The binder covers a mostly helical surface of a hemerythrin-like domain-containing protein from Ustilaginales. Phenylalanines and isoleucines form a nonpolar patch beside the target's C-terminal tail, with polar side chains around the rim and a tyrosine farther along. Every structure and binding effect described here is computed, not measured.

Target sequence: MSDPWDCLYRGMLPFHEHFRHSVSQISALLTTLAPSSPTKNKINKLANVLYLSASLCRSLDTHHTIEERFIFPTLAKKLPQFAHSSQHTREHAQMHHALEGLEKYVEEVGRNLRAGKLKNGEQLEDVFDHAKMVRLVEELKEVLLPHLEAEEASLRAPVVKAAGFELGEIRNLIR

Starting binder, a 79-residue minibinder: SLDLEEIKKDPAYGYAIRTISRLVITLMKFFHDTGAASPETQKELRDFARKKLRENGAEDHPDGKKLLAAIDKYERLAQ

Each candidate makes one or more swaps in the template, the best binder so far.

## Candidate 1: A16->I/L27->A

Benchmarked against the template, the A16->I/L27->A variant ranks far lower for predicted binding. In binder helix 2, I16 reaches target S55 and R58, while the shortened residue 27 trades target I71 for I66. The binder shifts, taking its L2, I7 and D10 off target Y51. Either added bulk at 16 or lost bulk at 27 could be responsible.

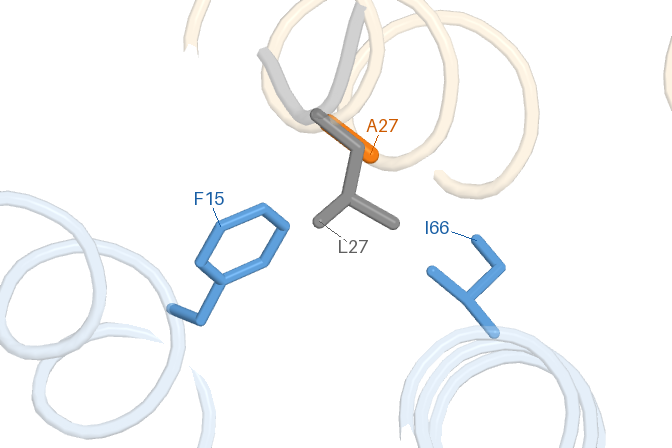
L27->A near target F15 and I66, with the old binder laid onto the new pose (old side chain gray, new orange, target residues blue). These views use one predicted model apiece and draw its polar contacts as dashes; the text goes by what most predictions agree on, which may be fewer bonds.

## Candidate 2: L27->I

Relative to the template, L27->I strengthens the modelled association. Isoleucine keeps target I71 and adds F70, suggesting that its branching suits this nonpolar patch. Although binder R22 loses its hydrogen bond to the backbone of target R175, this becomes the template.

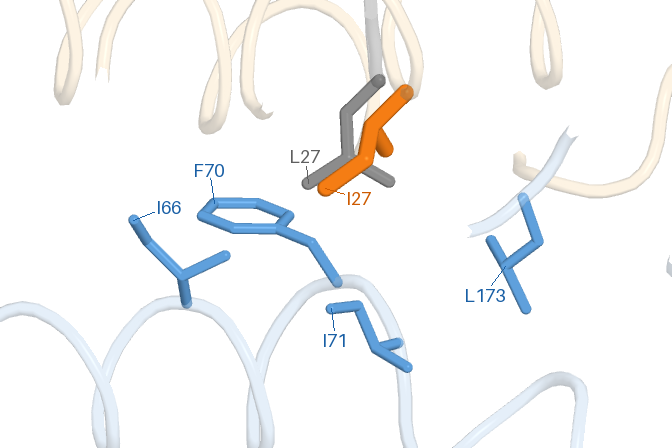
L27->I among target I66, F70, I71 and L173.

## Candidate 3: L2->E/L23->W

In the L2->E/L23->W variant, the predicted interaction is weakened. Binder residue 2, already marginal, now has no steady contact. W23 keeps target F15, I66 and I174, adds H63 and I71, and hydrogen-bonds to the L173 backbone. These richer contacts do not explain the decline, and neither swap is kept.

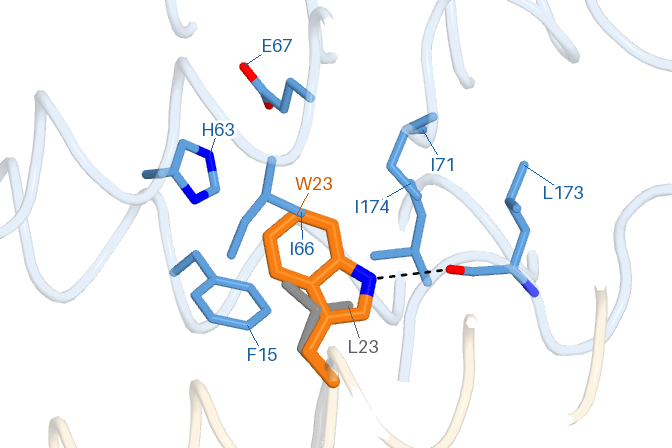
L23->W with target F15, H63, I66, I71, L173 and I174.

## Candidate 4: Y15->T

Compared with the template, the binder carrying Y15->T shows a large loss of predicted affinity. The tyrosine on helix 2 lies against target H18, whereas threonine finds no lasting partner, probably because it is too short. Binder K52 also leaves target T62.

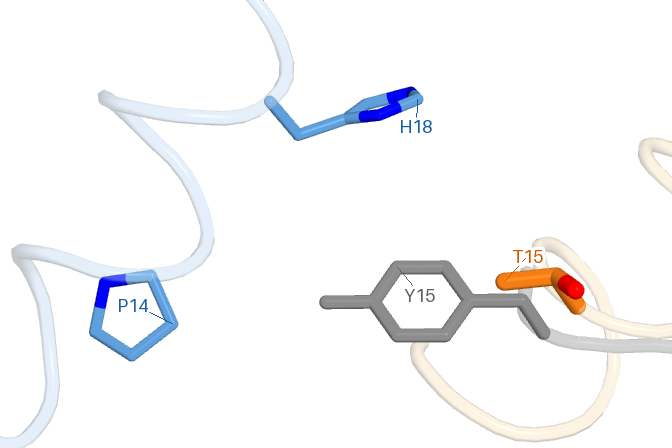
Y15->T beside target P14 and H18.

## Candidate 5: I20->M/I27->L

The binder is changed by I20->M/I27->L, and what follows is enhanced predicted binding. M20 keeps target T62 but releases I66, and L27 keeps target I71 but releases F70. Farther away, binder L2 gains target L50 and V106, and binder E6 meets target Y51. This new template differs from the start only by M20, so methionine accounts for its advantage over the start, perhaps because a flexible side chain lets the binder settle better.

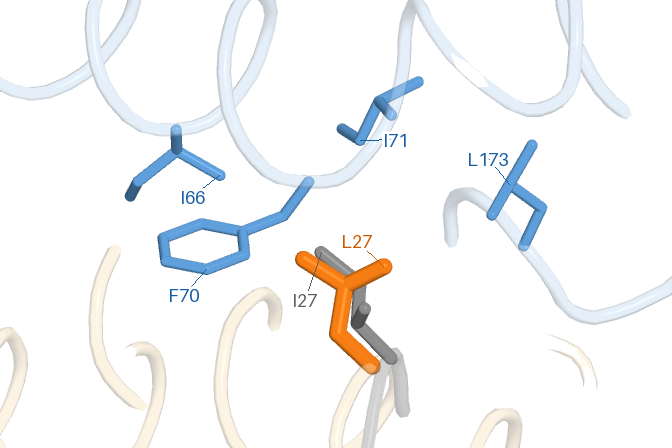
I27->L among target I66, F70, I71 and L173.

## Candidate 6: V24->T/F48->Y

With V24->T/F48->Y included, the binder is expected to underperform the template by a wide margin. In the template, V24 grazes target I66, and F48 on helix 3 rests on target T62, T65, I66 and F70. Both swaps bring a hydroxyl toward this patch, where burying it could be costly, but the variant cannot be placed reliably enough to tell.

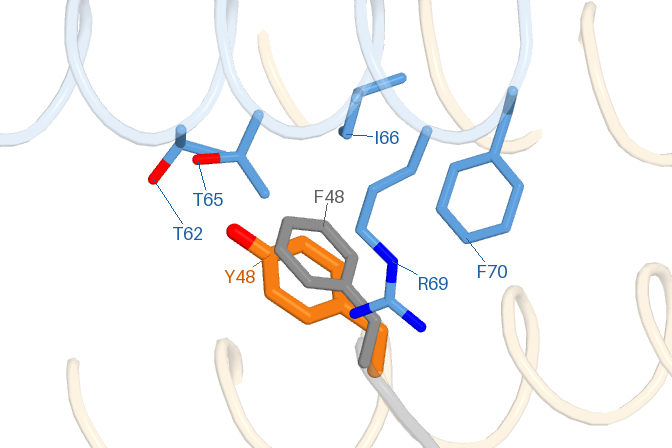
F48->Y with target T62, T65, I66, R69 and F70.

## Candidate 7: I7->W/L27->M

Set against the template, I7->W/L27->M ranks far lower for computed binding. Before the swaps, I7 on helix 1 touches target Y51 and binder L27 touches target I71. The variant has no dependable pose, so crowding by the much larger tryptophan is only one possibility.

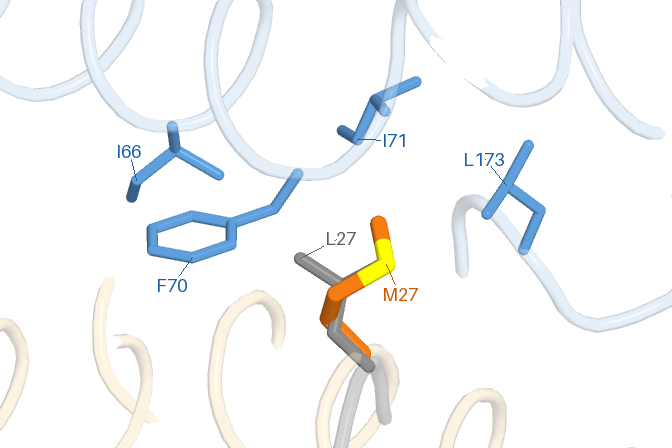
L27->M, laid onto the template's pose, near target I66, F70, I71 and L173.

## Candidate 8: V24->R/E55->V

Relative to the template, V24->R/E55->V greatly weakens the predicted association. The binder sits differently: R24 meets target F15 and hydrogen-bonds to the R175 backbone, while binder residue 55 loses its backbone hydrogen bond to target R58. A long, charged side chain may not fit where valine skirted target I66, though the swaps are not tested separately.

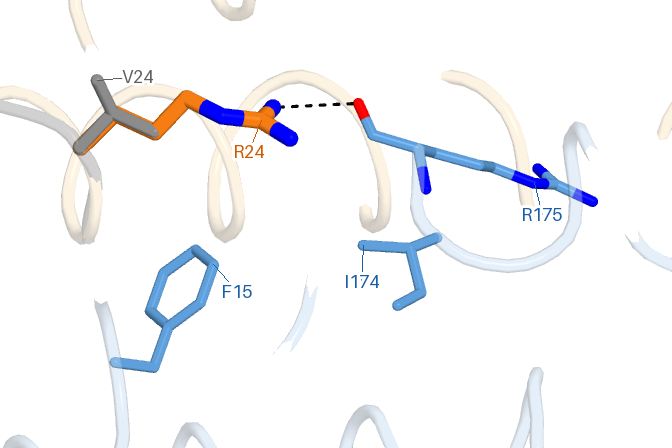
V24->R near target F15, I174 and R175, with the old binder laid onto the new pose.

## Candidate 9: S1->Y/L23->V

In the S1->Y/L23->V variant, the modelled interaction is weakened. Y1 retains a backbone hydrogen bond to target R114 but leaves E107. V23 holds target F15 without I66, plausibly for lack of reach. Binder L2 also comes off target L50 and V106, and binder M20 off target T62.

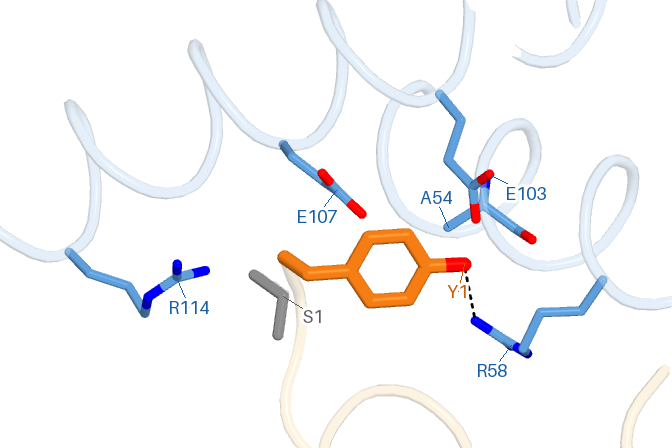
S1->Y near target R58, E107 and R114.

## Candidate 10: Y15->N/F48->T

Next to the template, the binder carrying Y15->N/F48->T shows a steep loss of computed affinity. N15 no longer holds target H18. T48 keeps target F70 and hydrogen-bonds to R69, but gives up T62, T65 and I66. Binder F30 also loses target E169 and N172. The new polar bond seems a poor substitute for the packing of two rings.

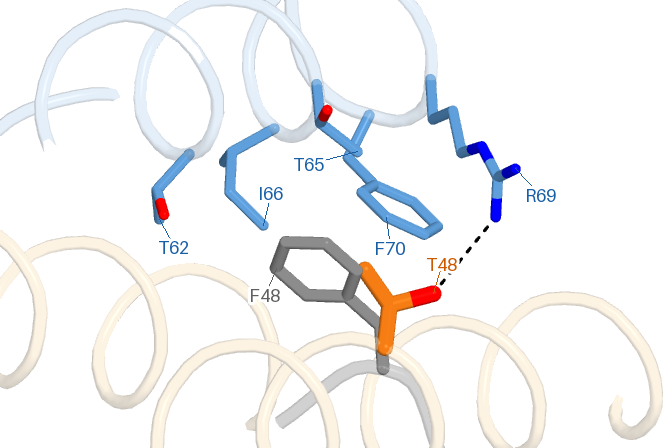
F48->T with target T62, T65, I66, R69 and F70.

## Candidate 11: L27->Y/K52->I

The swaps are L27->Y/K52->I, and predicted binding is severely impaired. In a different pose, Y27 leaves target I71 for F15, H63 and I66, hydrogen-bonding to H63. On helix 3, I52 loses lysine's salt bridge to target D61 and its contact with T62. The bulky ring, the missing charge or both may be at fault.

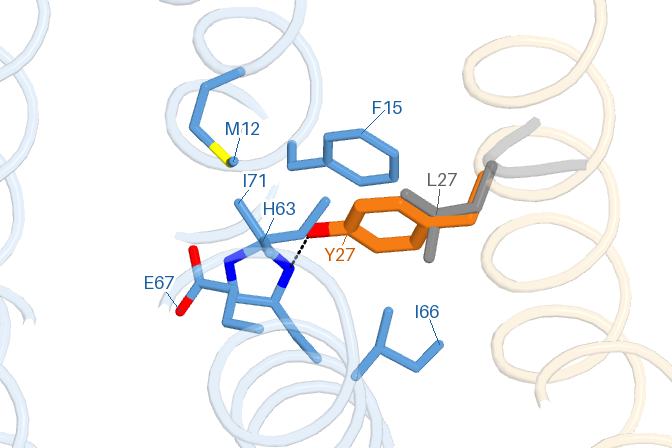
L27->Y near target F15, H63, I66 and I71, with the old binder laid onto the new pose.

## Candidate 12: L2->I/T19->L

With L2->I/T19->L in place, the binder is expected to track the template closely. I2 keeps target L50 but loses Y51 and V106. L19 extends from target F15 to H18, and binder R22 gains target R175. Gains and losses may cancel, and the template stays.

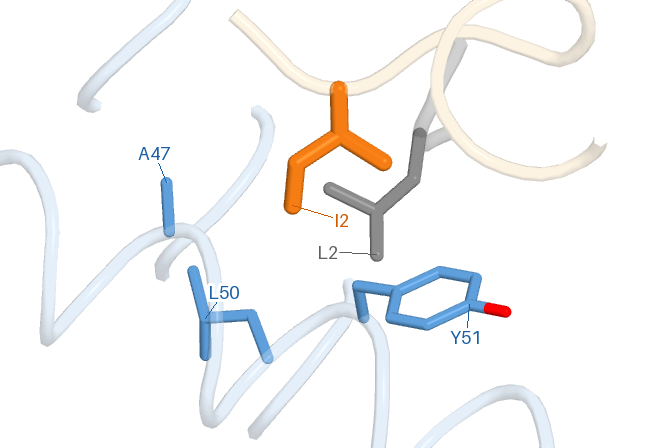
L2->I near target A47, L50 and Y51, with the old binder laid onto the new pose.

## Candidate 13: D10->T/T19->L

Benchmarked against the template, D10->T/T19->L ranks higher for predicted binding. Binder loop residue 10 sheds its charge and still only brushes target Y51. L19 again spans target F15 and H18, while binder R22 and T26 gain target R175 and I174, respectively. Leucine's wider nonpolar surface may pay off with L2 intact, but T10 could also contribute. Both swaps enter the template.

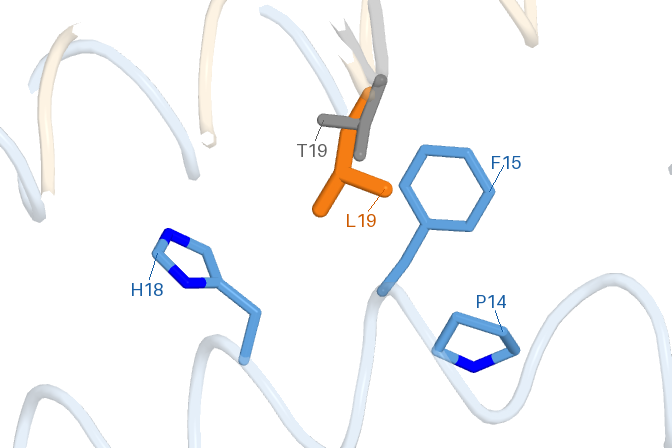
T19->L beside target P14, F15 and H18.

## Candidate 14: S1->N/T26->S

Relative to the template, S1->N/T26->S leaves the modelled association about the same. N1 loosens from target E107. S26 keeps target R175 and exchanges packing against I174 for a hydrogen bond to the N172 backbone, possibly an even trade. Neither swap is carried forward.

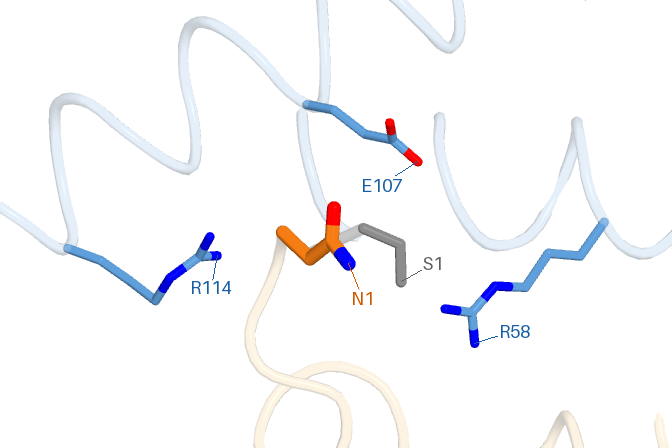
S1->N near target R58, E107 and R114.

## Candidate 15: Y15->H

In the Y15->H variant, the predicted interaction is preserved. Histidine lies against target H18 as tyrosine does. Since threonine and asparagine both lose that contact, an aromatic ring appears to be what matters here. The template keeps Y15.

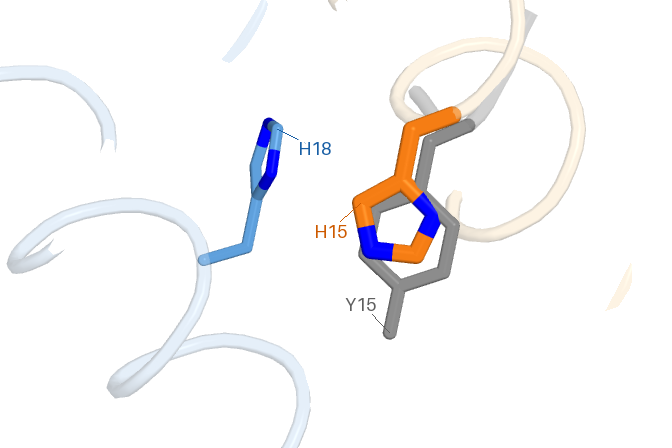
Y15->H beside target H18.

## Candidate 16: A12->Y/L19->F

Compared with the template, the binder carrying A12->Y/L19->F shows essentially no change in predicted affinity. Where alanine hardly reaches the surface, Y12 contacts target H18, S22, Q25, I26 and L52, hydrogen-bonding to Q25 and the S22 backbone. F19 keeps target F15 and H18. The contacts do not reveal why the larger interface brings no gain, and the template stands.

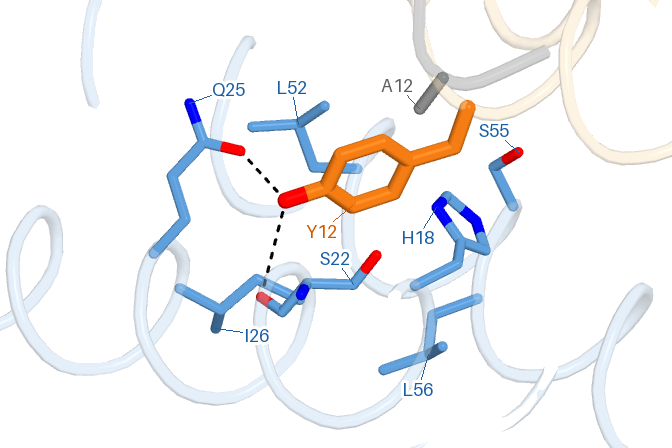
A12->Y among target H18, S22, Q25, I26 and L52.

## Candidate 17: R22->Y/V24->F

The binder is changed by R22->Y/V24->F, with no net effect on computed binding. Y22 only skims target R175, where arginine rests against it. F24 sits more fully on target I66 than valine does, but binder F48 loses target T62. Position 24 appears to have room for nonpolar bulk, though neither swap is adopted.

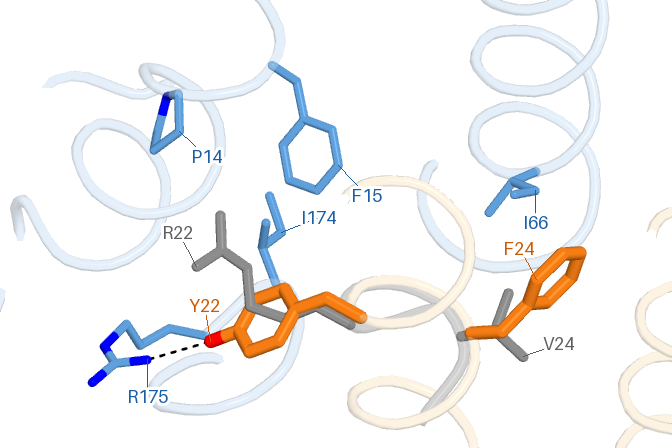
R22->Y/V24->F with target F15, I66, I174 and R175.

## Candidate 18: L2->R/L45->I

With L2->R/L45->I included, the binder is expected to fall far below the template. The template's L2 nestles against target L50, Y51 and V106, and its L45 against target F70. Charge at the first site or altered branching at the second could spoil that packing, but no trustworthy pose emerges to distinguish them.

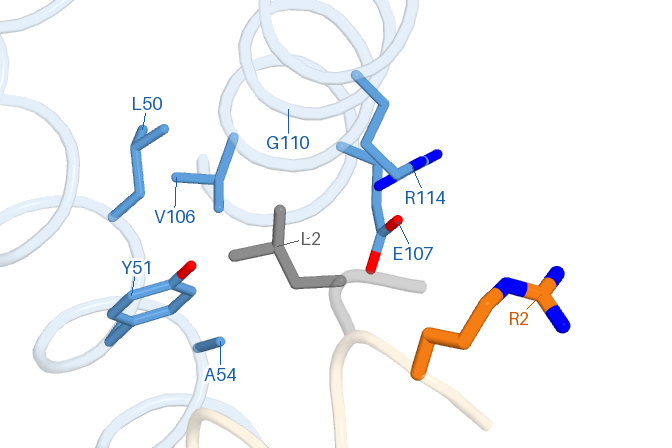
L2->R, laid onto the template's pose, near target L50, Y51 and V106.

## The resulting design

Candidate 13 is the best overall. It differs from the start by D10->T/T19->L/I20->M and ranks far above it for predicted binding, with a confidently modelled interface.

Final sequence: SLDLEEIKKTPAYGYAIRLMSRLVITLMKFFHDTGAASPETQKELRDFARKKLRENGAEDHPDGKKLLAAIDKYERLAQ

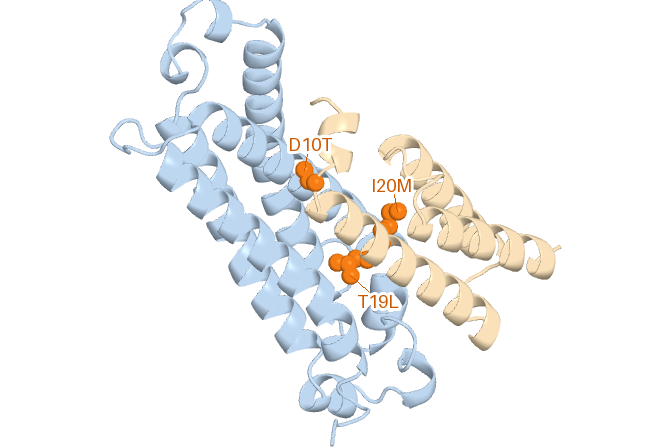
The whole final complex, with the target pale blue, the binder pale orange and the side chains that differ from the start as orange spheres.

## What the target wants

The predictions favor medium-sized nonpolar side chains along binder helix 2: L19 on target F15 and H18, M20 on target T62, L23 on target F15, I66 and I71, and leucine or isoleucine at 27 on target I71. Position 15 does best with a ring, tyrosine or histidine, against target H18. Binder R22, T26 and F30 cover the target's tail.

The favored designs also keep F48 over target I66 and F70, surround that F70 with binder F31, T41 and L45, and pair binder E44 with target R69. Near the binder's N-terminus, nonpolar L2 and I7 hold target Y51.

The predictions disfavor a short polar residue at 15. Paired swaps also argue, less firmly, against shrinking or greatly enlarging 23 and 27, adding polarity at 24 or 48, and placing a charge at 2. Extra contacts alone do not ensure better predicted binding, and every candidate that displaces the binder or leaves its pose uncertain ranks far lower.